Designing a nanobody against a GIY-YIG nuclease

The target was a GIY-YIG nuclease family protein from Thermomonas, possibly a single domain of it.

Target sequence: MTDGWHLYLLRCRDGSLYAGIATDVERRFRQHAAGTGAKYTRSHPPECVLGSRAYPDRGSALRAECALKRQPKARKLGWLLDGADAAQAGASQPS

The site combined strand residues R11, L17 and E47 through S52 with helix residues E26, F29, K73, A74, R75, L77, G78, L81 and D82. The binder was a nanobody of 118 residues, numbered sequentially along its chain.

Starting sequence: QVQLVETGGGLVQAGGSLRLSCATSGFTLSRYVPGWYRQAPGKERELVASINVQGMTTYADSVKGRFTISRDNAKNTISLEMNSLKPDDTAVYYCNIESVYTITESNWGQGTQVTVSS

A model of the two together, with the target as the first chain:
């Protein structure tokens, strides 16, 4: 019944990216496309949803959104989709 | 080397159907976001359809209900079924992919002409 929270990444028509969280990514995309979503997407029309990732609750989705926004543009989609896989892909973590 | 080859274009009467195909090689299709774009003379290129790695599709409003994008990872192909074609669908259609690893890189095919006569 209760939908989970998702972090999603849009590509806008001008090539820019927009990140947000929602419980229903398709409905949120339609809001952005209709100009009722966010200030940024009103001046940067959205083109498509590049990907999304589910999180256990709103707080974890918000923390992930902050982390995604710190990623370089070119790596945002890979970070979003490969979070579980990328964590095991030979990454070193200094203590 | 990434390669994209579009096929399936041609001349068709209004109301007719075409199926475009994009053969891909030199990469693993499941890690890319493919799309079909079109460009008519004197117009900007526009997204017609895309399908992301999670299967979510996006269509231009002008083609919703008439066009269907699909991909077949076993054959490394991306397809666009076009039904109920209109003269306004006349354009060069391009296959495009975006790498999940480096989103700023786009790879384009050479394009295939679709002409819809009234």
């Amino acid at each position: 019944m209760t939908d989970g929270w998702h972090l999603y990444l849009l590509r806008c028509r001008d090539g820019s990216l927009y990140a947000g969280i929602a419980t229903d990514v398709e409905r949120r995309f339609r809001q952005h496309a209709a100009g009722t979503g966010a200030k940024y997407t009103r001046s940067h029309p959205p083109e498509c949803v590049l990907g999304s990732r589910a999180y256990p609750d709103r707080g974890s989705a918000l923390r992930a959104e902050c982390a995604l926004k710190r990623q370089p543009k070119a790596r945002k989609l890979g970070w979003l989709l490969d979070g579980a896989d990328a964590a095991q892909a030979g990454a070193s973590q200094p203590s | 080397q990434v390669q994209l080859v579009e096929t399936g274009g041609g001349l068709v009467q209004a109301g007719g159907s075409l199926r475009l195909s994009c053969a891909t090689s030199g990469f693993t299709l499941s890690r890319y976001v493919p799309g079909w774009y079109r460009q008519a003379p004197g117009k900007e290129r526009e997204l017609v359809a895309s399908i992301n790695v999670q299967g979510m599709t996006t269509y231009a409003d002008s083609v919703k209900g008439r066009f269907t994008i699909s991909r077949d990872n076993a054959k490394n192909t991306i397809s666009l079924e076009m039904n109920s074609l209109k003269p306004d669908d006349t354009a060069v259609y391009y296959c495009n992919i975006e790498s999940v690893y480096t989103i700023t890189e786009s790879n384009w095919g050479q394009g295939t002409q679709v002409t819809v006569s009234s």

All structures were modeled, so every effect on binding is a prediction rather than a measurement. Each candidate added a pair of swaps to the running best, initially the starting design, and was carried forward only if it improved on it.

The first candidate carried V33T in CDR1 and M56Y in CDR2. V33 had grazed target L50 and L77, while M56 had rested against target E26 and V49. The swaps were predicted to make the nanobody bind much worse. No reliable complex emerged. Both added a hydroxyl near nonpolar surface, which may have been costly to bury.

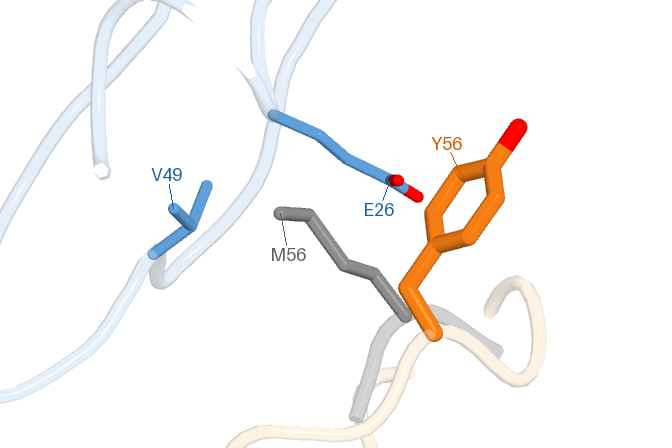
M56Y overlaid on the earlier pose near target E26 and V49, with the old side chain gray, the new one orange and target residues blue, as in all close-ups. In every panel, a dashed line is a polar contact in that particular model; only those that persist from model to model count as bonds in the text.

Next came V33A with I103V. V33 had lightly touched target L50 and L77. In CDR3, I103 had nestled against target L17, A74 and L77, with a backbone hydrogen bond to A74. As a result of the swaps, predicted affinity fell sharply. The binder could not be placed with confidence, perhaps because both shorter side chains left hydrophobic surface uncovered.

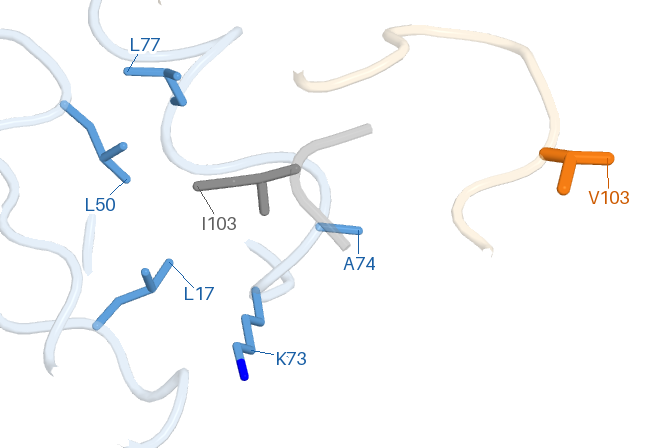
I103V overlaid on the earlier pose near target L17, A74 and L77.

T58S in CDR2 was paired with Y101R in CDR3. T58 had contacted target F29 and C48, and Y101 had skimmed target A74, R75 and D82. With these swaps, the binder appeared to bind more tightly in the model, and it became the running best. S58 kept only C48, R101 brushed A74 and R75, and framework E44 lost its salt bridge to target R13. These contacts did not explain the gain.

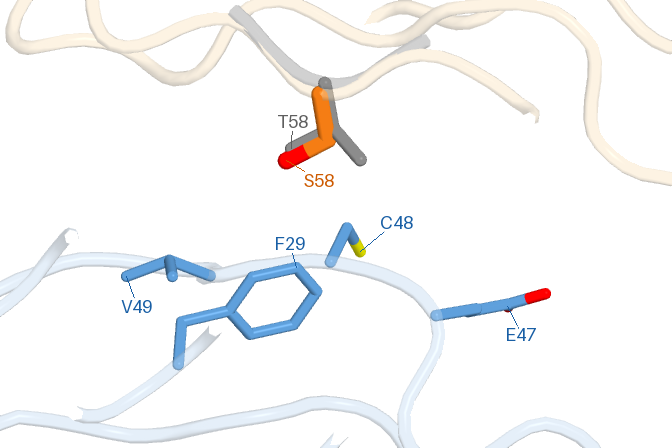
T58S near target F29, C48 and V49.

The following candidate combined V53W in CDR2 with R101V. V53 had leaned on target L81, and R101 had lain at the edge of target A74 and R75. Predicted affinity was greatly diminished versus the running best. The binding position was uncertain. Tryptophan may have been too large for the space beside L81, though the loss of arginine could also have mattered.

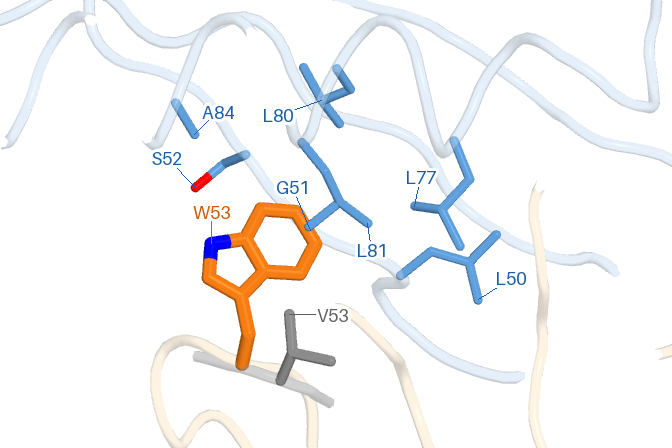
V53W near target L50, L77 and L81.

V53D and S58K changed the CDR2 residues that had met target L81 and C48, respectively. Compared with the running best, they produced far looser predicted binding. The model found no dependable arrangement. Each swap brought a charge to a largely nonpolar spot, where shedding water was probably expensive.

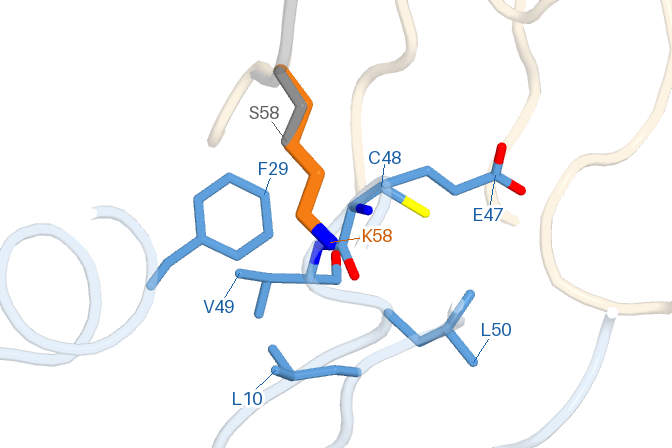
S58K overlaid on the earlier pose near target F29, E47 and C48.

S58T was then tried with V100N in CDR3. S58 had touched target C48, while V100 had sat against target L77 and L81 and shared a backbone hydrogen bond with target G78. Modeled engagement of the target waned sharply. No convincing complex formed. Threonine at 58 had been compatible with the starting interface, so the polar asparagine facing the leucines was the likelier cause.

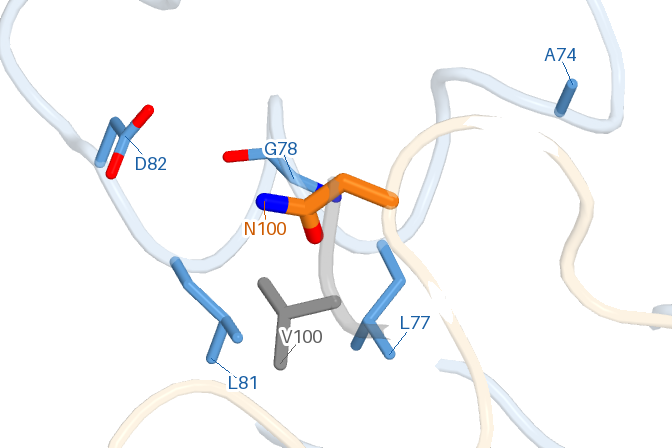
V100N near target L77, G78 and L81.

Another candidate joined V33I to T102S in CDR3. V33 had only just reached target L50 and L77, and T102 had grazed target A74. The swaps were predicted to make the nanobody bind better, and both entered the running best. I33 now pressed against both leucines and S102 remained peripheral, although M56 lost a contact with target V25. The extra carbon of isoleucine plausibly filled a gap, but its effect was not isolated.

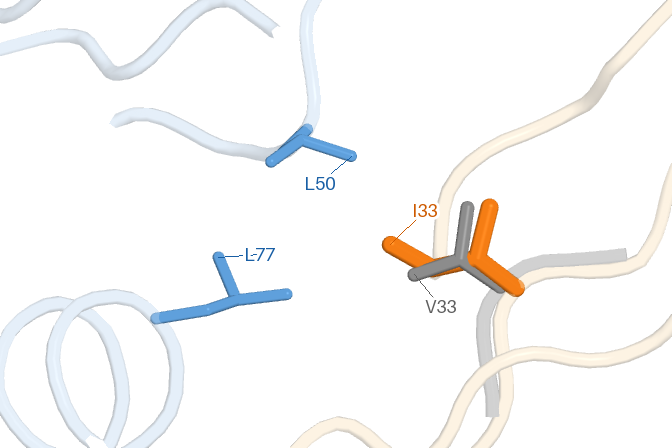
V33I near target L50 and L77.

R31T and I33F both lay in CDR1. R31 had formed a salt bridge with target D82, and I33 had covered target L50 and L77. Predicted affinity decreased as a result. T31 had no lasting partner, while F33 touched target C48 and L50 but left L77. Both the missing charge pair and the displaced hydrophobic contact could have contributed.

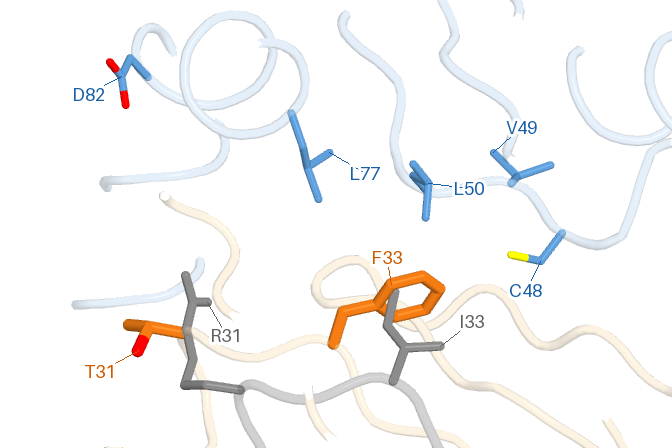
I33F and R31T near target C48, L50, L77 and D82.

M56F came with E98T in CDR3. M56 had lain against target E26 and V49, and E98 had made a salt bridge with target R11. With this pair, the binder appeared to hold the target more tightly in the model, and it became the running best. F56 kept the same partners, T98 hydrogen-bonded to R11, and I33 lost its contact with target L77. The rigid ring may have fitted better than flexible methionine. Whichever swap helped, a salt bridge to R11 seemed dispensable.

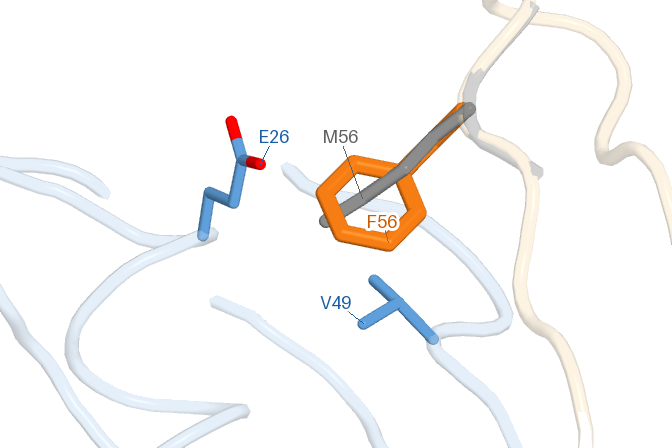
M56F near target E26 and V49.

S58H and S102W followed. S58 had contacted target C48 and by now also hydrogen-bonded to the backbone of target V49, while S102 had brushed target A74. Predicted affinity dropped far below that of the running best. The model could not settle on a placement. Histidine may have crowded a spot suited to a small hydroxyl, though the bulky tryptophan was also suspect.

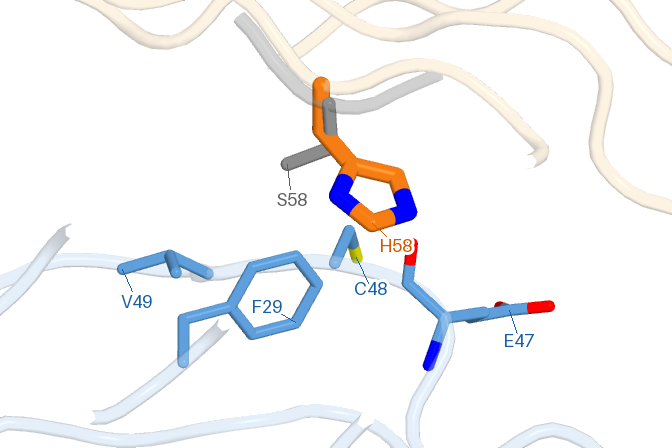
S58H overlaid on the earlier pose near target F29, C48 and V49.

Q54R in CDR2 was combined with I103G. Q54 had hydrogen-bonded to the backbone of target S52. I103 had fitted among target L17, K73, A74 and L77 while bonding to the A74 backbone. Against the running best, the pair gave much looser predicted binding. No trustworthy complex resulted. Glycine removed a well-surrounded side chain, and arginine may have been unable to reproduce the glutamine's hydrogen bond.

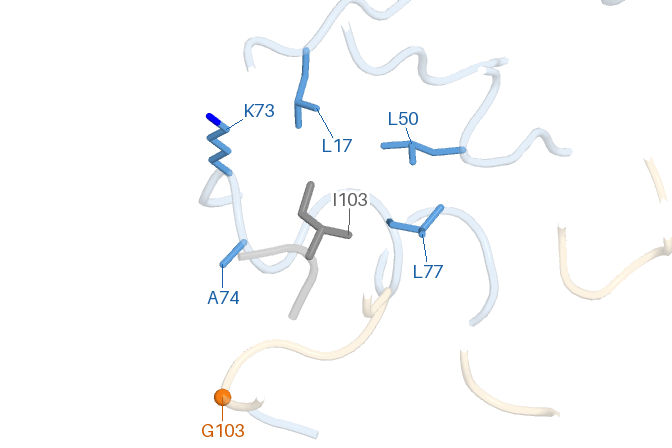
I103G overlaid on the earlier pose near target L17, K73, A74 and L77.

T98I and V100A both altered CDR3. T98 had hydrogen-bonded to target R11, and V100 had covered target L77 and L81 while bonding to the backbone of target G78. Computed engagement of the target weakened greatly. I98 only grazed R11. A100 kept the backbone bond but lost both leucines, although binder V53 regained contact with L81. The backbone bond apparently could not substitute for the lost side-chain interactions.

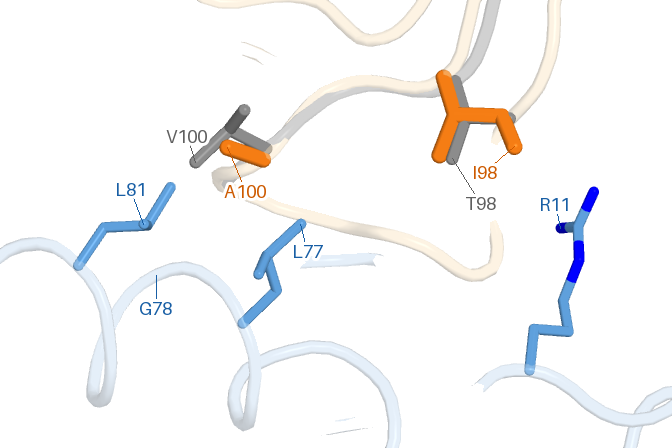
V100A and T98I near target R11, L77, G78 and L81.

R31Y was tried with N52M in CDR2. R31 had paired with target D82, while N52 had rested on target L50 and hydrogen-bonded to the backbone of target V49 and L50. The swaps were predicted to make the nanobody bind worse. Y31 found no stable contact, and M52 touched target C48 and L50 without the hydrogen bonds. Neighboring contacts shifted, with binder I33 leaving L50 and S58 leaving C48. Added nonpolar contact probably failed to repay the lost polar bonds.

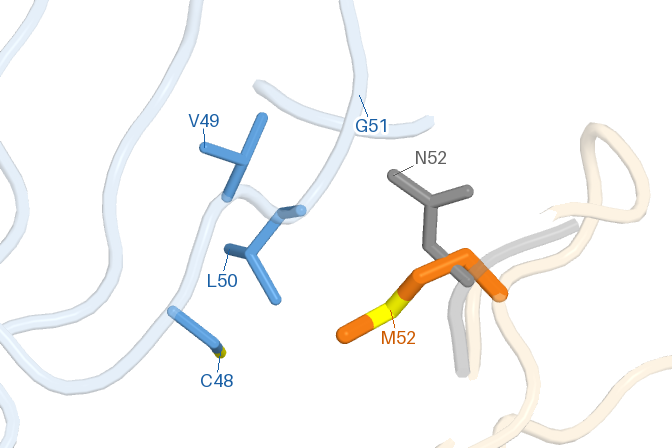
N52M near target C48, V49 and L50.

R101K and S102Y replaced marginal contacts, as R101 had skimmed target A74 and R75, and S102 only A74. Predicted affinity held about level, so the running best stayed. K101 remained marginal, while Y102 settled against A74 and R75. This edge of the interface seemed to accept a ring without rewarding the extra contact.

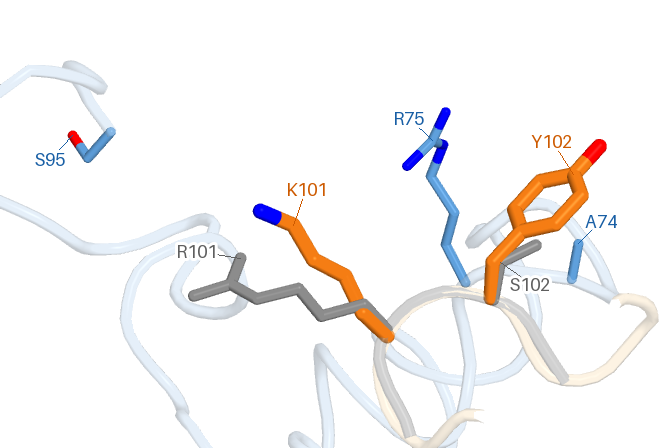
R101K and S102Y near target A74 and R75.

I33V was paired with I103G. I33 had rested on target L50, and I103 against target L17, K73, A74 and L77. With these swaps, the binder appeared to bind less tightly in the model. V33 only brushed L50 and L77, G103 scarcely reached A74, and binder T104 lost A74 too. A new salt bridge from binder E105 to target R11 apparently did not offset the lost packing. The decline was milder than when I103G accompanied Q54R, hinting that Q54R had carried its own cost.

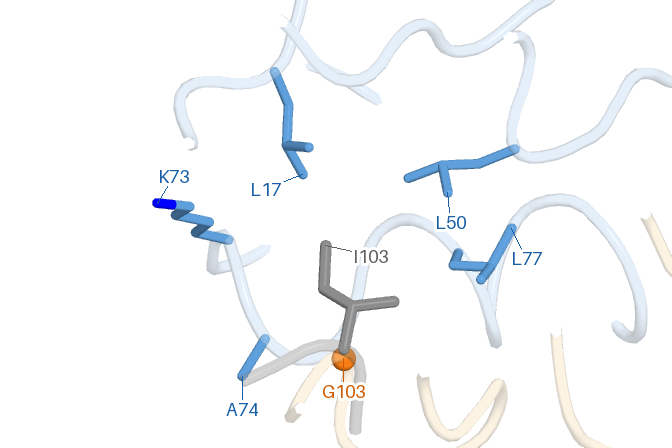
I103G near target L17, K73, A74 and L77.

N52I and F56L both lay in CDR2. N52 had bonded to the backbone of target V49 and L50, and F56 had lain against target E26 and V49. Predicted affinity was far lower than for the running best. I52 touched target C48, V49 and L50 without hydrogen bonds, and L56 made no persistent contact. Binder R31 lost its salt bridge, and binder K64 came near the like-charged target R30. Losing both CDR2 anchors may have shifted the whole nanobody.

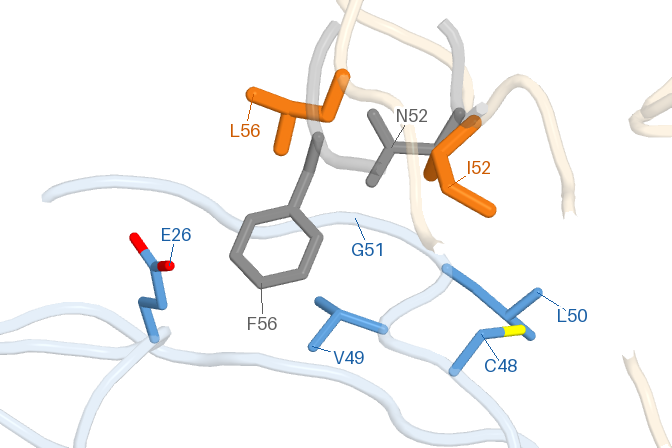
N52I and F56L near target E26, C48, V49 and L50.

F56V came with T98K. F56 had contacted target E26 and V49, and T98 had hydrogen-bonded to target R11. Relative to the running best, the pair produced much looser predicted binding. The binder's placement was unresolved. Valine was probably too short to replace the ring, and lysine could have been repelled by R11.

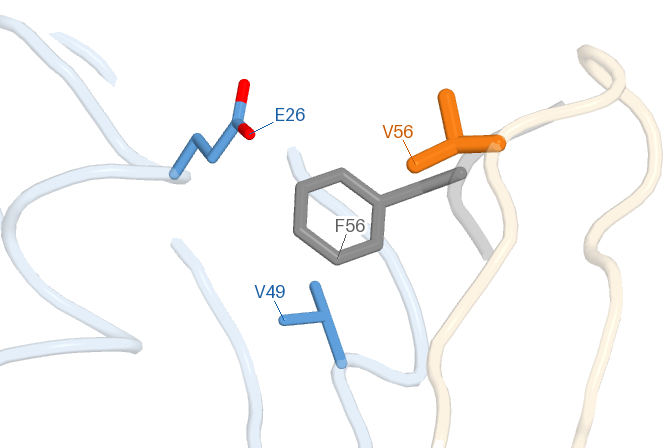
F56V overlaid on the earlier pose near target E26 and V49.

I33W and N52F changed residues that had both touched target L50, with N52 also bonding to that strand's backbone. Modeled engagement of the target fell away steeply. No credible complex was obtained. The large rings probably competed for the same space, and phenylalanine could not supply asparagine's hydrogen bonds.

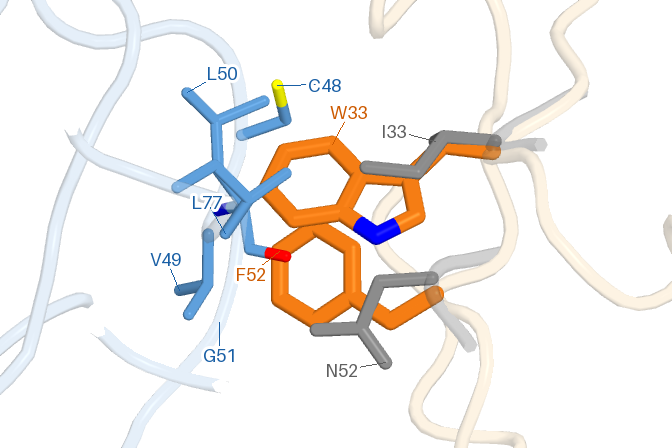
N52F and I33W overlaid on the earlier pose near target V49, L50 and L77.

R31T was combined with F56E. R31 had formed the salt bridge to target D82, and F56 had covered target E26 and V49. The swaps were predicted to make the nanobody bind far worse. The model gave no reliable placement. R31T had cost less alongside I33F, suggesting that a glutamate facing E26 added a penalty through repulsion and lost packing.

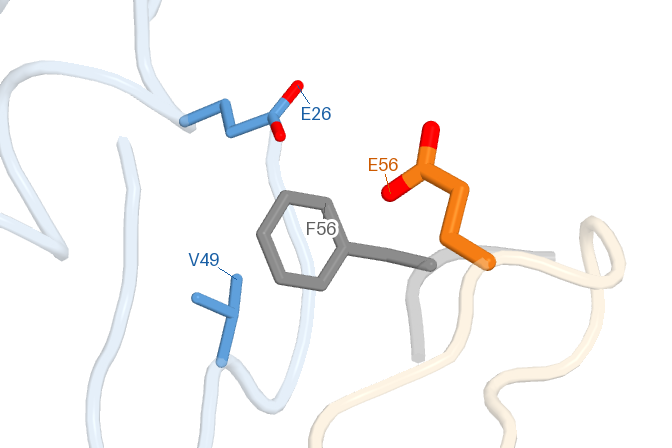
F56E overlaid on the earlier pose near target E26 and V49.

The best design overall was the candidate that introduced M56F and E98T, which also carried T58S, Y101R, V33I and T102S. It was predicted to bind far better than the start, with a confidently modeled interface.

Final sequence: QVQLVETGGGLVQAGGSLRLSCATSGFTLSRYIPGWYRQAPGKERELVASINVQGFTSYADSVKGRFTISRDNAKNTISLEMNSLKPDDTAVYYCNITSVRSITESNWGQGTQVTVSS

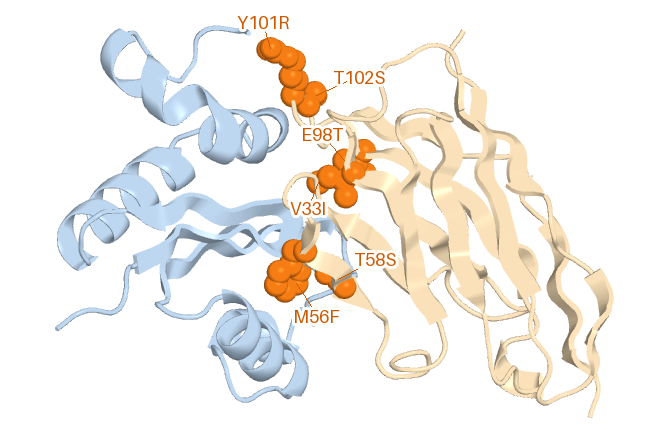
The final complex, with the target pale blue, the binder pale orange and side chains that differ from the start as orange spheres.

Because swaps came in pairs, the preferences of individual positions remained inferences. The predictions favored branched hydrophobic side chains on the target's nonpolar patch: binder I33 on target L50, V100 on target L77 and L81, and I103 among target L17, K73, A74 and L77. Along the target strand, they favored binder N52, Q54 and a small S58 for hydrogen bonds to the backbone, with F56 over target E26 and V49. Binder R31 supplied a positive charge for target D82, while T98 and framework Y37 offered hydroxyls to target R11. Positions 101 and 102 seemed more tolerant.

The predictions disfavored shrinking binder positions 33, 100 or 103, placing large rings at 33, 52 or 53, and trading the polar groups at 31 or 52 for nonpolar contact. They also argued against charges beside nonpolar surface, and against like charges facing target E26 or R11.